The ParD-like antitoxin of a gammaproteobacterial type II toxin-antitoxin system poses a mixed chemical problem. Its largely helical site sets hydrophobic side chains among acids, amides and lysines, so a nanobody has to cover the greasy surface without leaving polar neighbors buried and unpaired.

Target sequence: MASKPLRLDEELVDAASLVGKVKKRSAAKQIEYWAALGKNAKENPDLPIHFIEDVMEAEEERKQGLTSEYRFG

Starting nanobody: EVQLLESGGGLVQPGGSLRLSCAASGFTVSDFFMYWVRQAPGKGPEWVSTIRPISGSTYYADSVKGRFTISRDNSKNTLYLQMNSLRAEDTAVYYCAKLSFSGPLQLGIYRGQGTLVTVSS

Predicted structure:
Amino acid sequence: MASKPLRLDEELVDAASLVGKVKKRSAAKQIEYWAALGKNAKENPDLPIHFIEDVMEAEEERKQGLTSEYRFG
Amino acid sequence: EVQLLESGGGLVQPGGSLRLSCAASGFTVSDFFMYWVRQAPGKGPEWVSTIRPISGSTYYADSVKGRFTISRDNSKNTLYLQMNSLRAEDTAVYYCAKLSFSGPLQLGIYRGQGTLVTVSS
């Protein structure tokens, strides 16, 4: 996956690192998750944010389930 | 082409029941996060219920828990909403919707044209 470096606020990165440990995400992945959640909520004002969050978490679980199937092989 | 065709709406008395259907084509219902959303006259849309892809685990808004049941029949590629103990506040146009992702964590939402449910004495 292609990536680009960004300079980010240290407090934001530290907060993402803490939450990311609980969610098993790097600080970068946690920031990407928050950004996607905010963008999706803004673009879909008819959906409650907790529903969007549940859908995004369910999609992560779906992808992990597919990866787990390969590990059984 | 993705198509979602809702049906089963109508006029029902308070306390009554209806089953809504959503016939899907162009994709396999069990592969996607599917949900019902409703919009009452003069109000904003309200999420009602969701069924997860594959496992089929279900989720409900507090306003409908215990009264509504989402389900799917994979052999007919159809989503259902069983609505029991209907109340006047359940009056709305009900929409079936498909969620997908058009990029990393970017939602793509496809929605049908809706079916009207009127709960009135």

All structures and binding effects here come from computation, not experiment. Numbering is sequential along each chain and follows no antibody scheme. Mutations are always in the binder, and each variant is compared with the working design, meaning the best so far.

## Design 1: F33I, L99V, L105V

With F33I, L99V and L105V, predicted binding comes out weaker than for the starting design. Originally, binder F33 in CDR1 and L99 in CDR3 both rest on target F51 and V55, while binder L105, also in CDR3, lies against target A36. Each replacement is smaller and branched near the backbone, so poorer hydrophobic coverage is plausible, but there is no reliable pose to check.

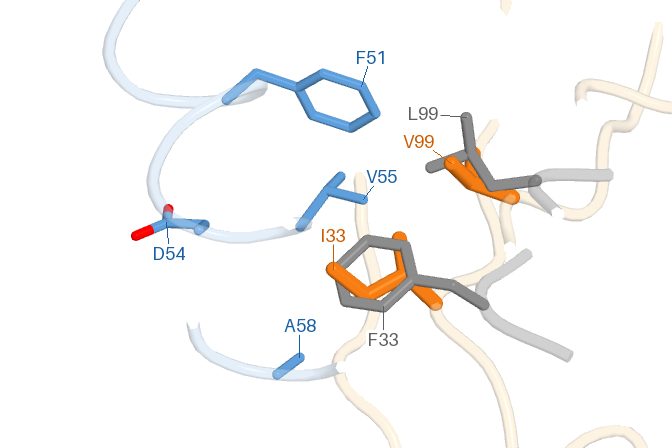
F33I and L99V near target F51, D54, V55 and A58, with old side chains gray, new ones orange and target residues blue. Only one of the repeated predictions is pictured each time, with dashes for its possible hydrogen bonds; the text counts only contacts that most of the models share.

## Design 2: L99N, L107E, I109F

For L99N, L107E and I109F, the predicted call is greatly weakened binding. Binder L99 starts on the hydrophobic patch, L107 sits against target N40 and I52, and binder I109 only grazes target N44 and L47. The variant cannot be placed confidently. Burying an amide and an acid in place of leucines is probably costly, though none of these CDR3 mutations is isolated.

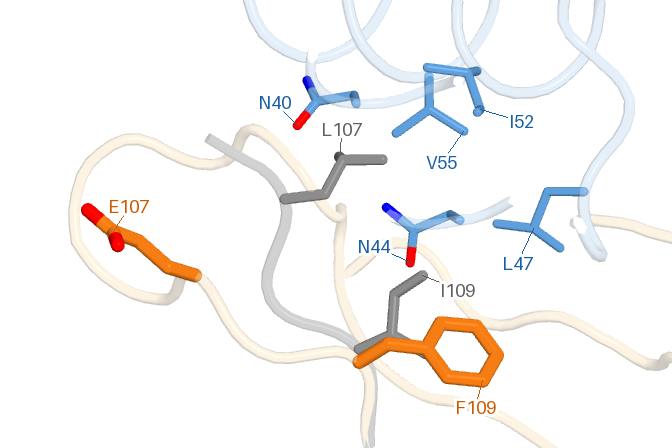
L107E and I109F, overlaid on the earlier pose, near target N40, N44, L47 and I52.

## Design 3: F32D, S55D, Q106R

The call for F32D, S55D and Q106R is that computed binding goes down. Binder F32 in CDR1 and S55 in CDR2 have no consistent target contact, whereas Q106 in CDR3 hydrogen bonds to target K39 and E43. Arginine might repel that lysine, and extra aspartates may suit an acidic target poorly. Without a dependable pose, both ideas are guesses.

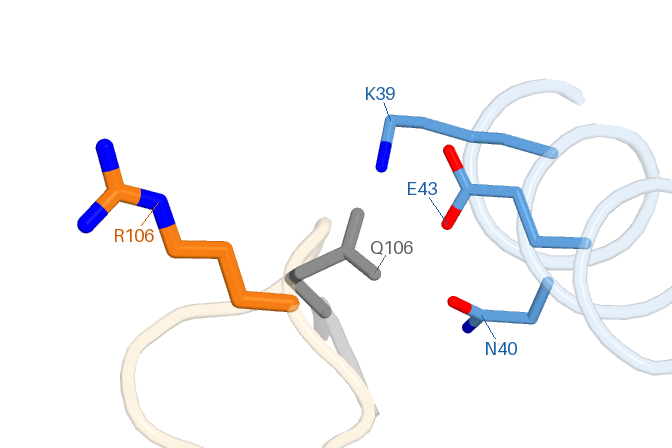
Q106R beside target K39, N40 and E43.

## Design 4: Q106P, I109F

As far as modelled binding goes, Q106P with I109F is highly detrimental. Proline removes the amide that bonds to target K39 and E43 and restricts the CDR3 backbone, while phenylalanine adds bulk near target N44 and L47. Either could disturb the loop, but the new contacts are unresolved.

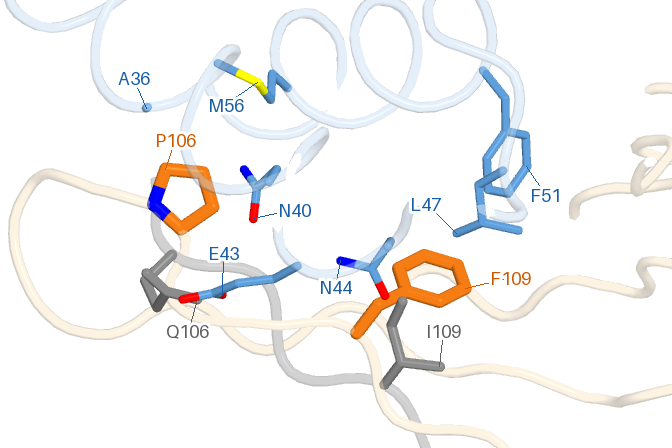
Q106P and I109F with target residues including N40, E43, N44 and L47.

## Design 5: L107G

Predicted affinity after L107G stands far below that of the working design. Binder L107 does two jobs: its backbone hydrogen bonds to target N40, and its side chain nestles against target N40 and I52. No convincing pose emerges for the variant. Glycine could still make a backbone bond, so the likely costs are lost packing and a floppier loop.

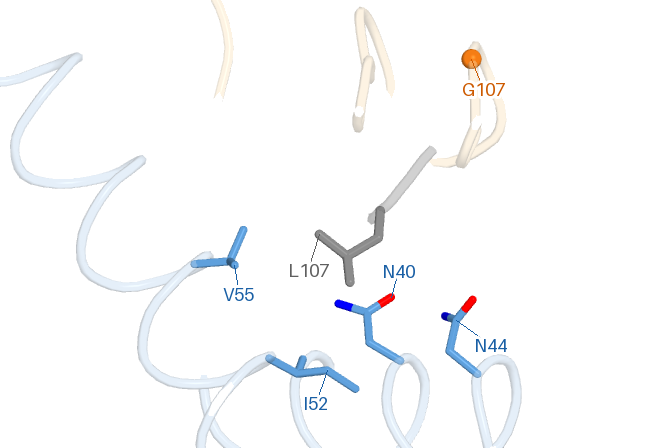
L107G, overlaid on the earlier pose, near target N40, N44, I52 and V55.

## Design 6: L99I

With L99I, predicted binding comes out stronger than for the working design. Isoleucine touches target F51 and V55 just as leucine does, so the contacts alone don't explain the gain. It keeps the size and hydrophobicity while moving the branch toward the backbone, which may fit the patch more snugly. L99I is carried forward.

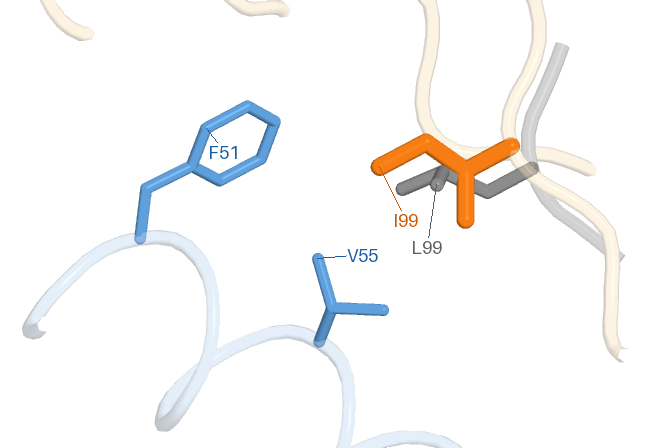
L99I against target F51 and V55.

## Design 7: F33L

For F33L, the computed call is much weaker binding. Leucine reaches the same target residues as phenylalanine: F51, D54, V55 and A58. Elsewhere, binder W47 loses target L47 and binder L107 loses target I52, while binder R52 gains a salt bridge to target E61 and binder L105 gains contact with target K39. My reading is that the flat ring seats the nanobody in a way leucine cannot, even with the same neighbors.

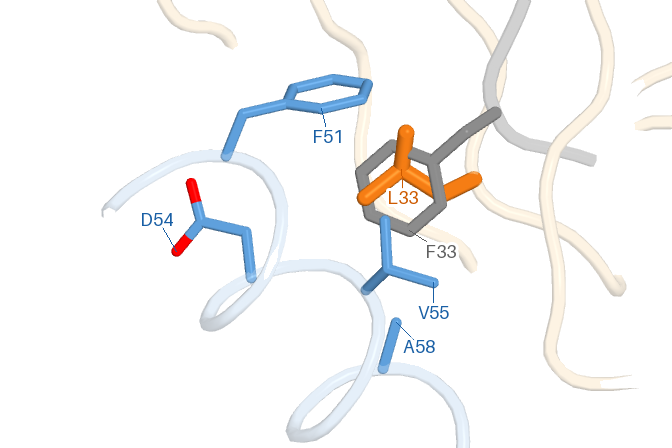
F33L against target F51, D54, V55 and A58.

## Design 8: Y35F, I99F, L105I

Here is the prediction for Y35F, I99F and L105I: binding is sharply down. Binder Y35 in CDR1, which leans on target L47 and F51, loses its hydroxyl. Binder position 99 grows a ring beside target F51 and V55, and binder position 105 changes shape beside target A36 and M56. Crowding is one possibility, but the pose is too uncertain to assign a cause.

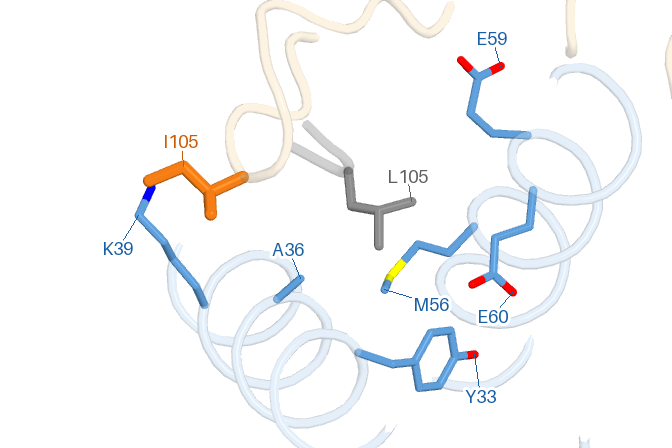
L105I, overlaid on the earlier pose, with target residues including A36, K39 and M56.

## Design 9: F33Y, L105Y, Q106G

For predicted binding, the combination of F33Y, L105Y and Q106G is detrimental. Binder Y33 gains a hydrogen bond to target D54 but loses A58. Binder Y105 covers target A36 and K39 instead of A36 and M56, and its backbone bond moves from target N40 to K39. Binder position 106 is marginally engaged both before and after.

Binder P104 and I109 pick up contacts, but binder W47 leaves target L47 and P48, and binder I99 leaves target F51. The new bonds apparently fail to repay the lost hydrophobic packing.

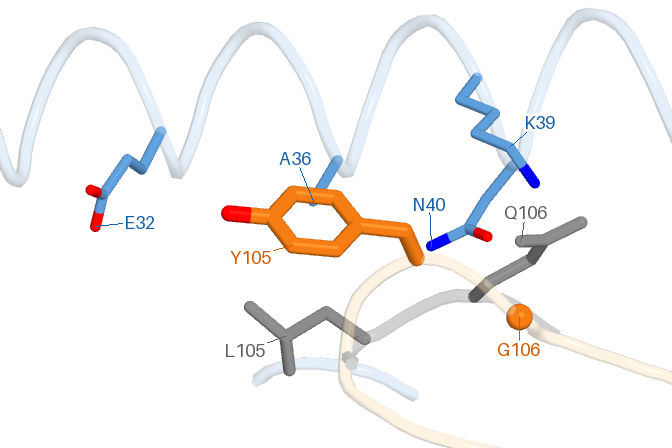
L105Y and Q106G near target E32, A36, K39 and N40, with the old binder overlaid on the new pose.

## Design 10: Y35R, R52Y, Q106S

Expected affinity after Y35R, R52Y and Q106S falls far below that of the working design. There, binder R52 in CDR2 and Q106 only brush the target, while binder Y35 presses on target L47 and F51. A charge against that hydrophobic pair is the natural suspect, although three mutations and an unreliable pose cannot settle it.

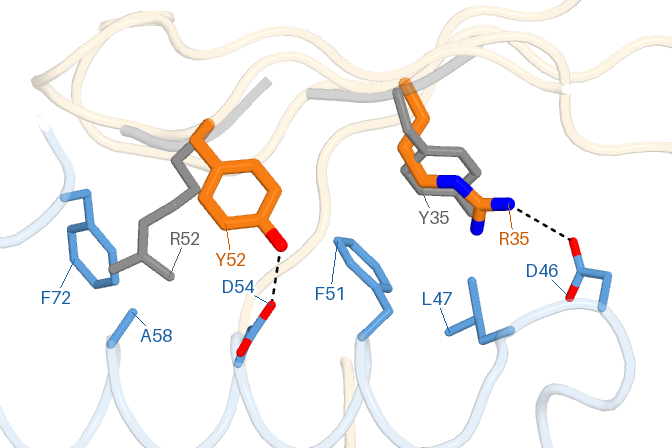
Y35R and R52Y with target residues including L47, F51, D54 and A58.

## Design 11: Q106L

With Q106L, modelled binding comes out far weaker than for the working design. Binder Q106 only skims target K39, N40 and E43 at this stage, but all are polar. Leucine could shield them from water while offering no hydrogen bond in return. That is an inference, since the variant has no trustworthy pose.

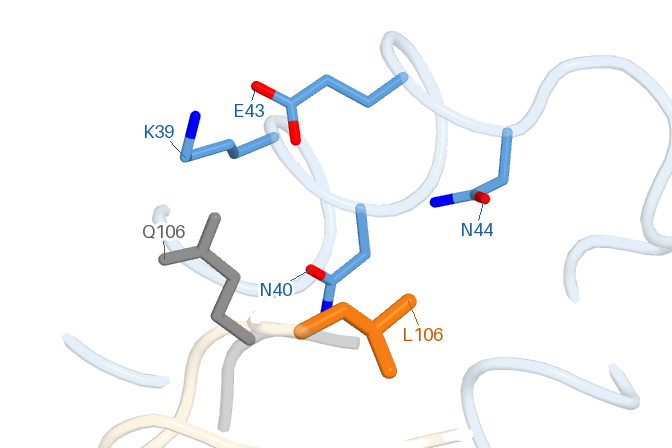
Q106L beside target K39, N40, E43 and N44.

## Design 12: Y35R

For Y35R alone, the predicted call is severely weakened binding. The new arrangement is unclear, but trading a ring on target L47 and F51 for a flexible, charged chain probably sacrifices packing and makes burial expensive. This mutation could by itself account for the result of design 10.

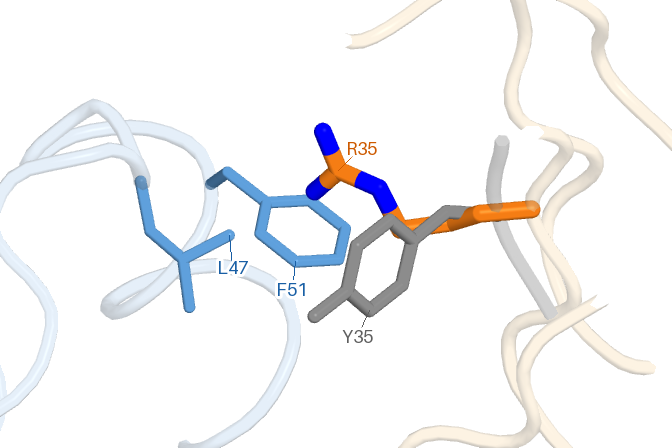
Y35R next to target L47 and F51.

## Design 13: L105W, Q106H, L107N

The computed call for L105W, Q106H and L107N is that binding drops steeply. This CDR3 stretch normally holds target N40 through backbone bonds, with its leucines contacting target A36, M56 and I52. The variant has no well-defined placement. Losing binder L107 echoes design 5, though the two new rings may also contribute.

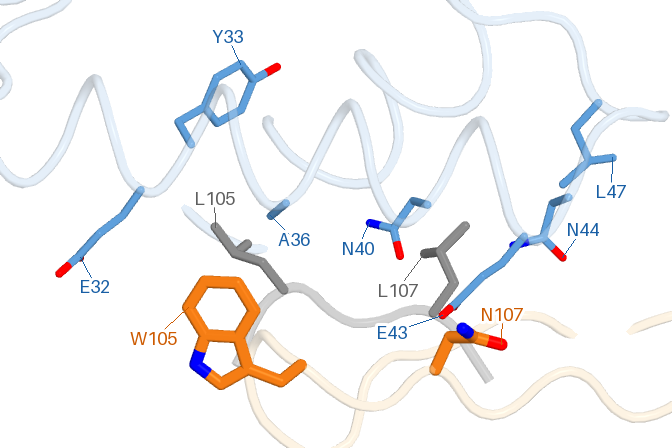
L105W and L107N, overlaid on the earlier pose, with target residues including A36, N40 and N44.

## Design 14: F33Y, F101Y

As far as predicted binding goes, F33Y with F101Y is strongly detrimental. Binder F33 lies across target F51, D54, V55 and A58, and binder F101 in CDR3 meets target V55, M56 and E59. Each gains just a hydroxyl, which can be costly if buried or crowded. With no secure pose, I can't say which matters more.

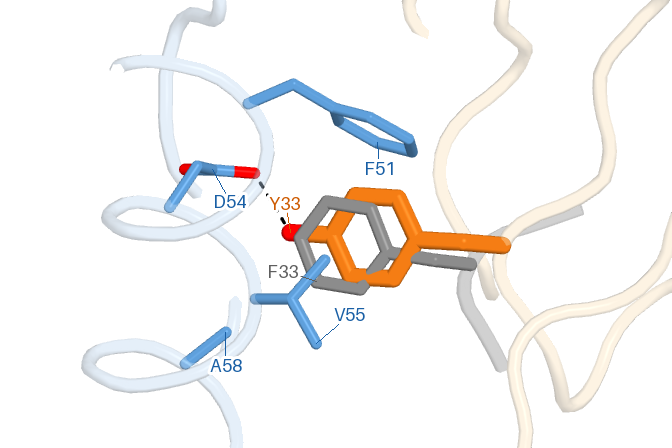
F33Y near target F51, D54, V55 and A58.

## Design 15: F101V, L105K

Predicted affinity after F101V and L105K stands above that of the working design. Binder V101 keeps target E59 but gives up V55 and M56. Binder K105 retains target A36 and the backbone bond to N40, also losing M56. These reduced contacts don't explain the gain. Lysine may complement the acidic surroundings, although no salt bridge appears and neither mutation is tested alone. Both join the working design.

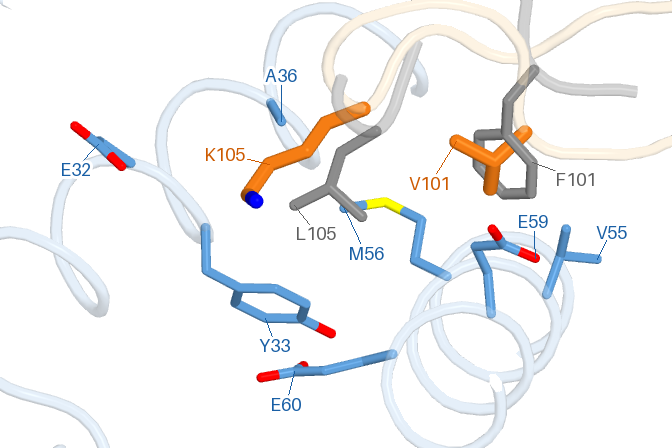
L105K and F101V with target residues including E32, A36, M56 and E59.

## Design 16: F33W

With F33W, computed binding comes out much weaker than for the working design. Tryptophan keeps target D54, V55 and A58 but loses F51. The salt bridge from binder R52 to target D54 also disappears, as does the contact between binder K105 and target A36. The larger ring seems to shift the interface out of its preferred fit.

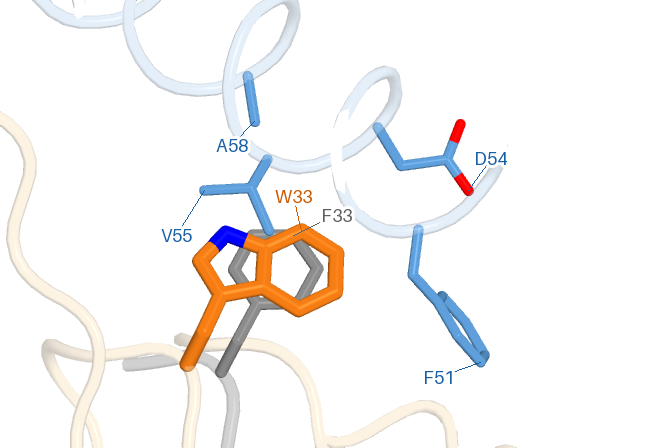
F33W near target F51, D54, V55 and A58.

## Design 17: Q106S

For Q106S, the predicted call is essentially unchanged binding. In the working design, binder Q106 hydrogen bonds to target K39 and E43, and serine keeps the bond to K39. Set beside Q106L, this suggests that polarity matters more than length here. The working design retains glutamine.

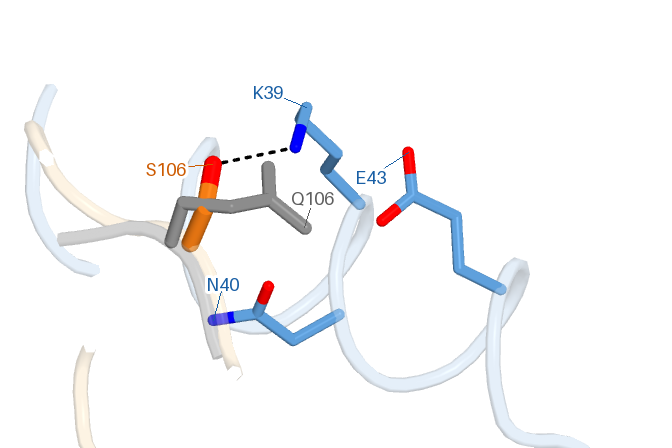
Q106S beside target K39, N40 and E43.

## Design 18: I54F, S100V, K105Y

Here is the prediction for I54F, S100V and K105Y: binding is up. Binder I54 in CDR2 and S100 in CDR3 only graze target R71 and V55, respectively, and neither replacement makes a lasting contact. Binder Y105 keeps target A36, adds packing against K39, and moves its backbone bond from target N40 to K39.

Binder W47 and Y59 gain target H50, and binder R52 settles against target D54. Meanwhile binder W47 loses target L47, and binder Q106 loses its hydrogen bonds. Tyrosine is a tempting explanation, but it isn't isolated and also appears in the lower-ranked design 9. All three mutations are kept.

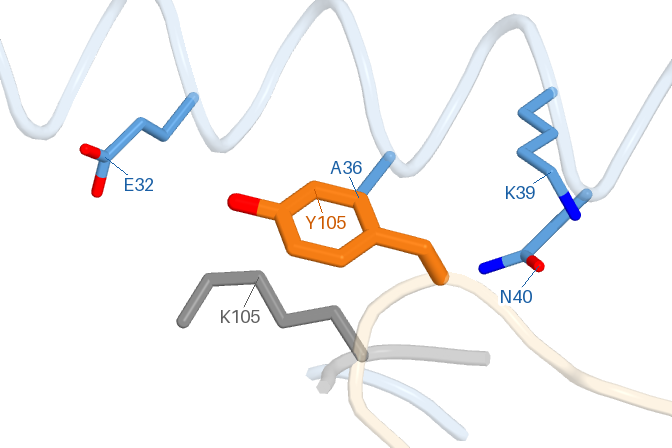
K105Y near target E32, A36, K39 and N40.

## The overall best

Design 18 ranks highest, carrying I54F, L99I, S100V, F101V and L105Y relative to the start. It is predicted to bind far better than the starting nanobody, with moderate confidence in the modelled interface.

Final sequence: EVQLLESGGGLVQPGGSLRLSCAASGFTVSDFFMYWVRQAPGKGPEWVSTIRPFSGSTYYADSVKGRFTISRDNSKNTLYLQMNSLRAEDTAVYYCAKIVVSGPYQLGIYRGQGTLVTVSS

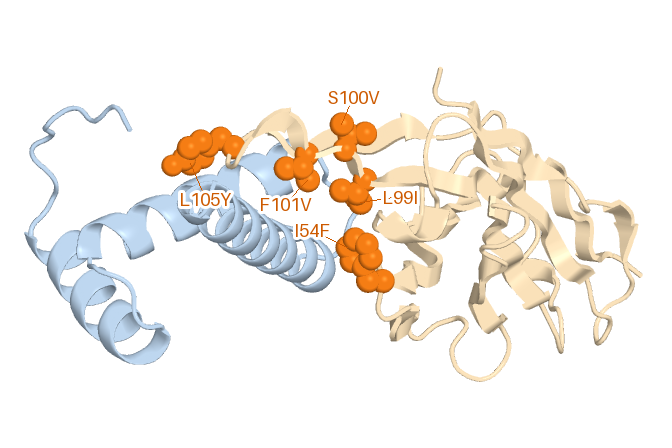
The final complex, with the target pale blue, the binder pale orange and side chains that differ from the start as orange spheres.

## What this target wants

The predictions favor a closely fitted hydrophobic cover over target F51 and V55 and neighboring L47, built from binder F33, Y35 and I99 and supported by binder W47 and T50. Phenylalanine is preferred over both leucine and tryptophan at binder position 33, tyrosine over arginine at 35, and isoleucine over leucine at 99. At the edge, binder R52 and Y59 supply polar partners for target D54.

The other anchor is CDR3, where binder P104, Y105 and L107 make backbone hydrogen bonds among target K39, N40 and N44. Here the predictions favor leucine at binder position 107 and a neutral polar residue, glutamine or serine, at 106. Binder positions 101 and 105 look more adaptable, accepting valine and either lysine or tyrosine, respectively, though only combined mutations support that.

The models argue against putting charge on the hydrophobic patch, altering the binder's F33 ring, removing its L107 side chain, or placing a greasy residue at its position 106.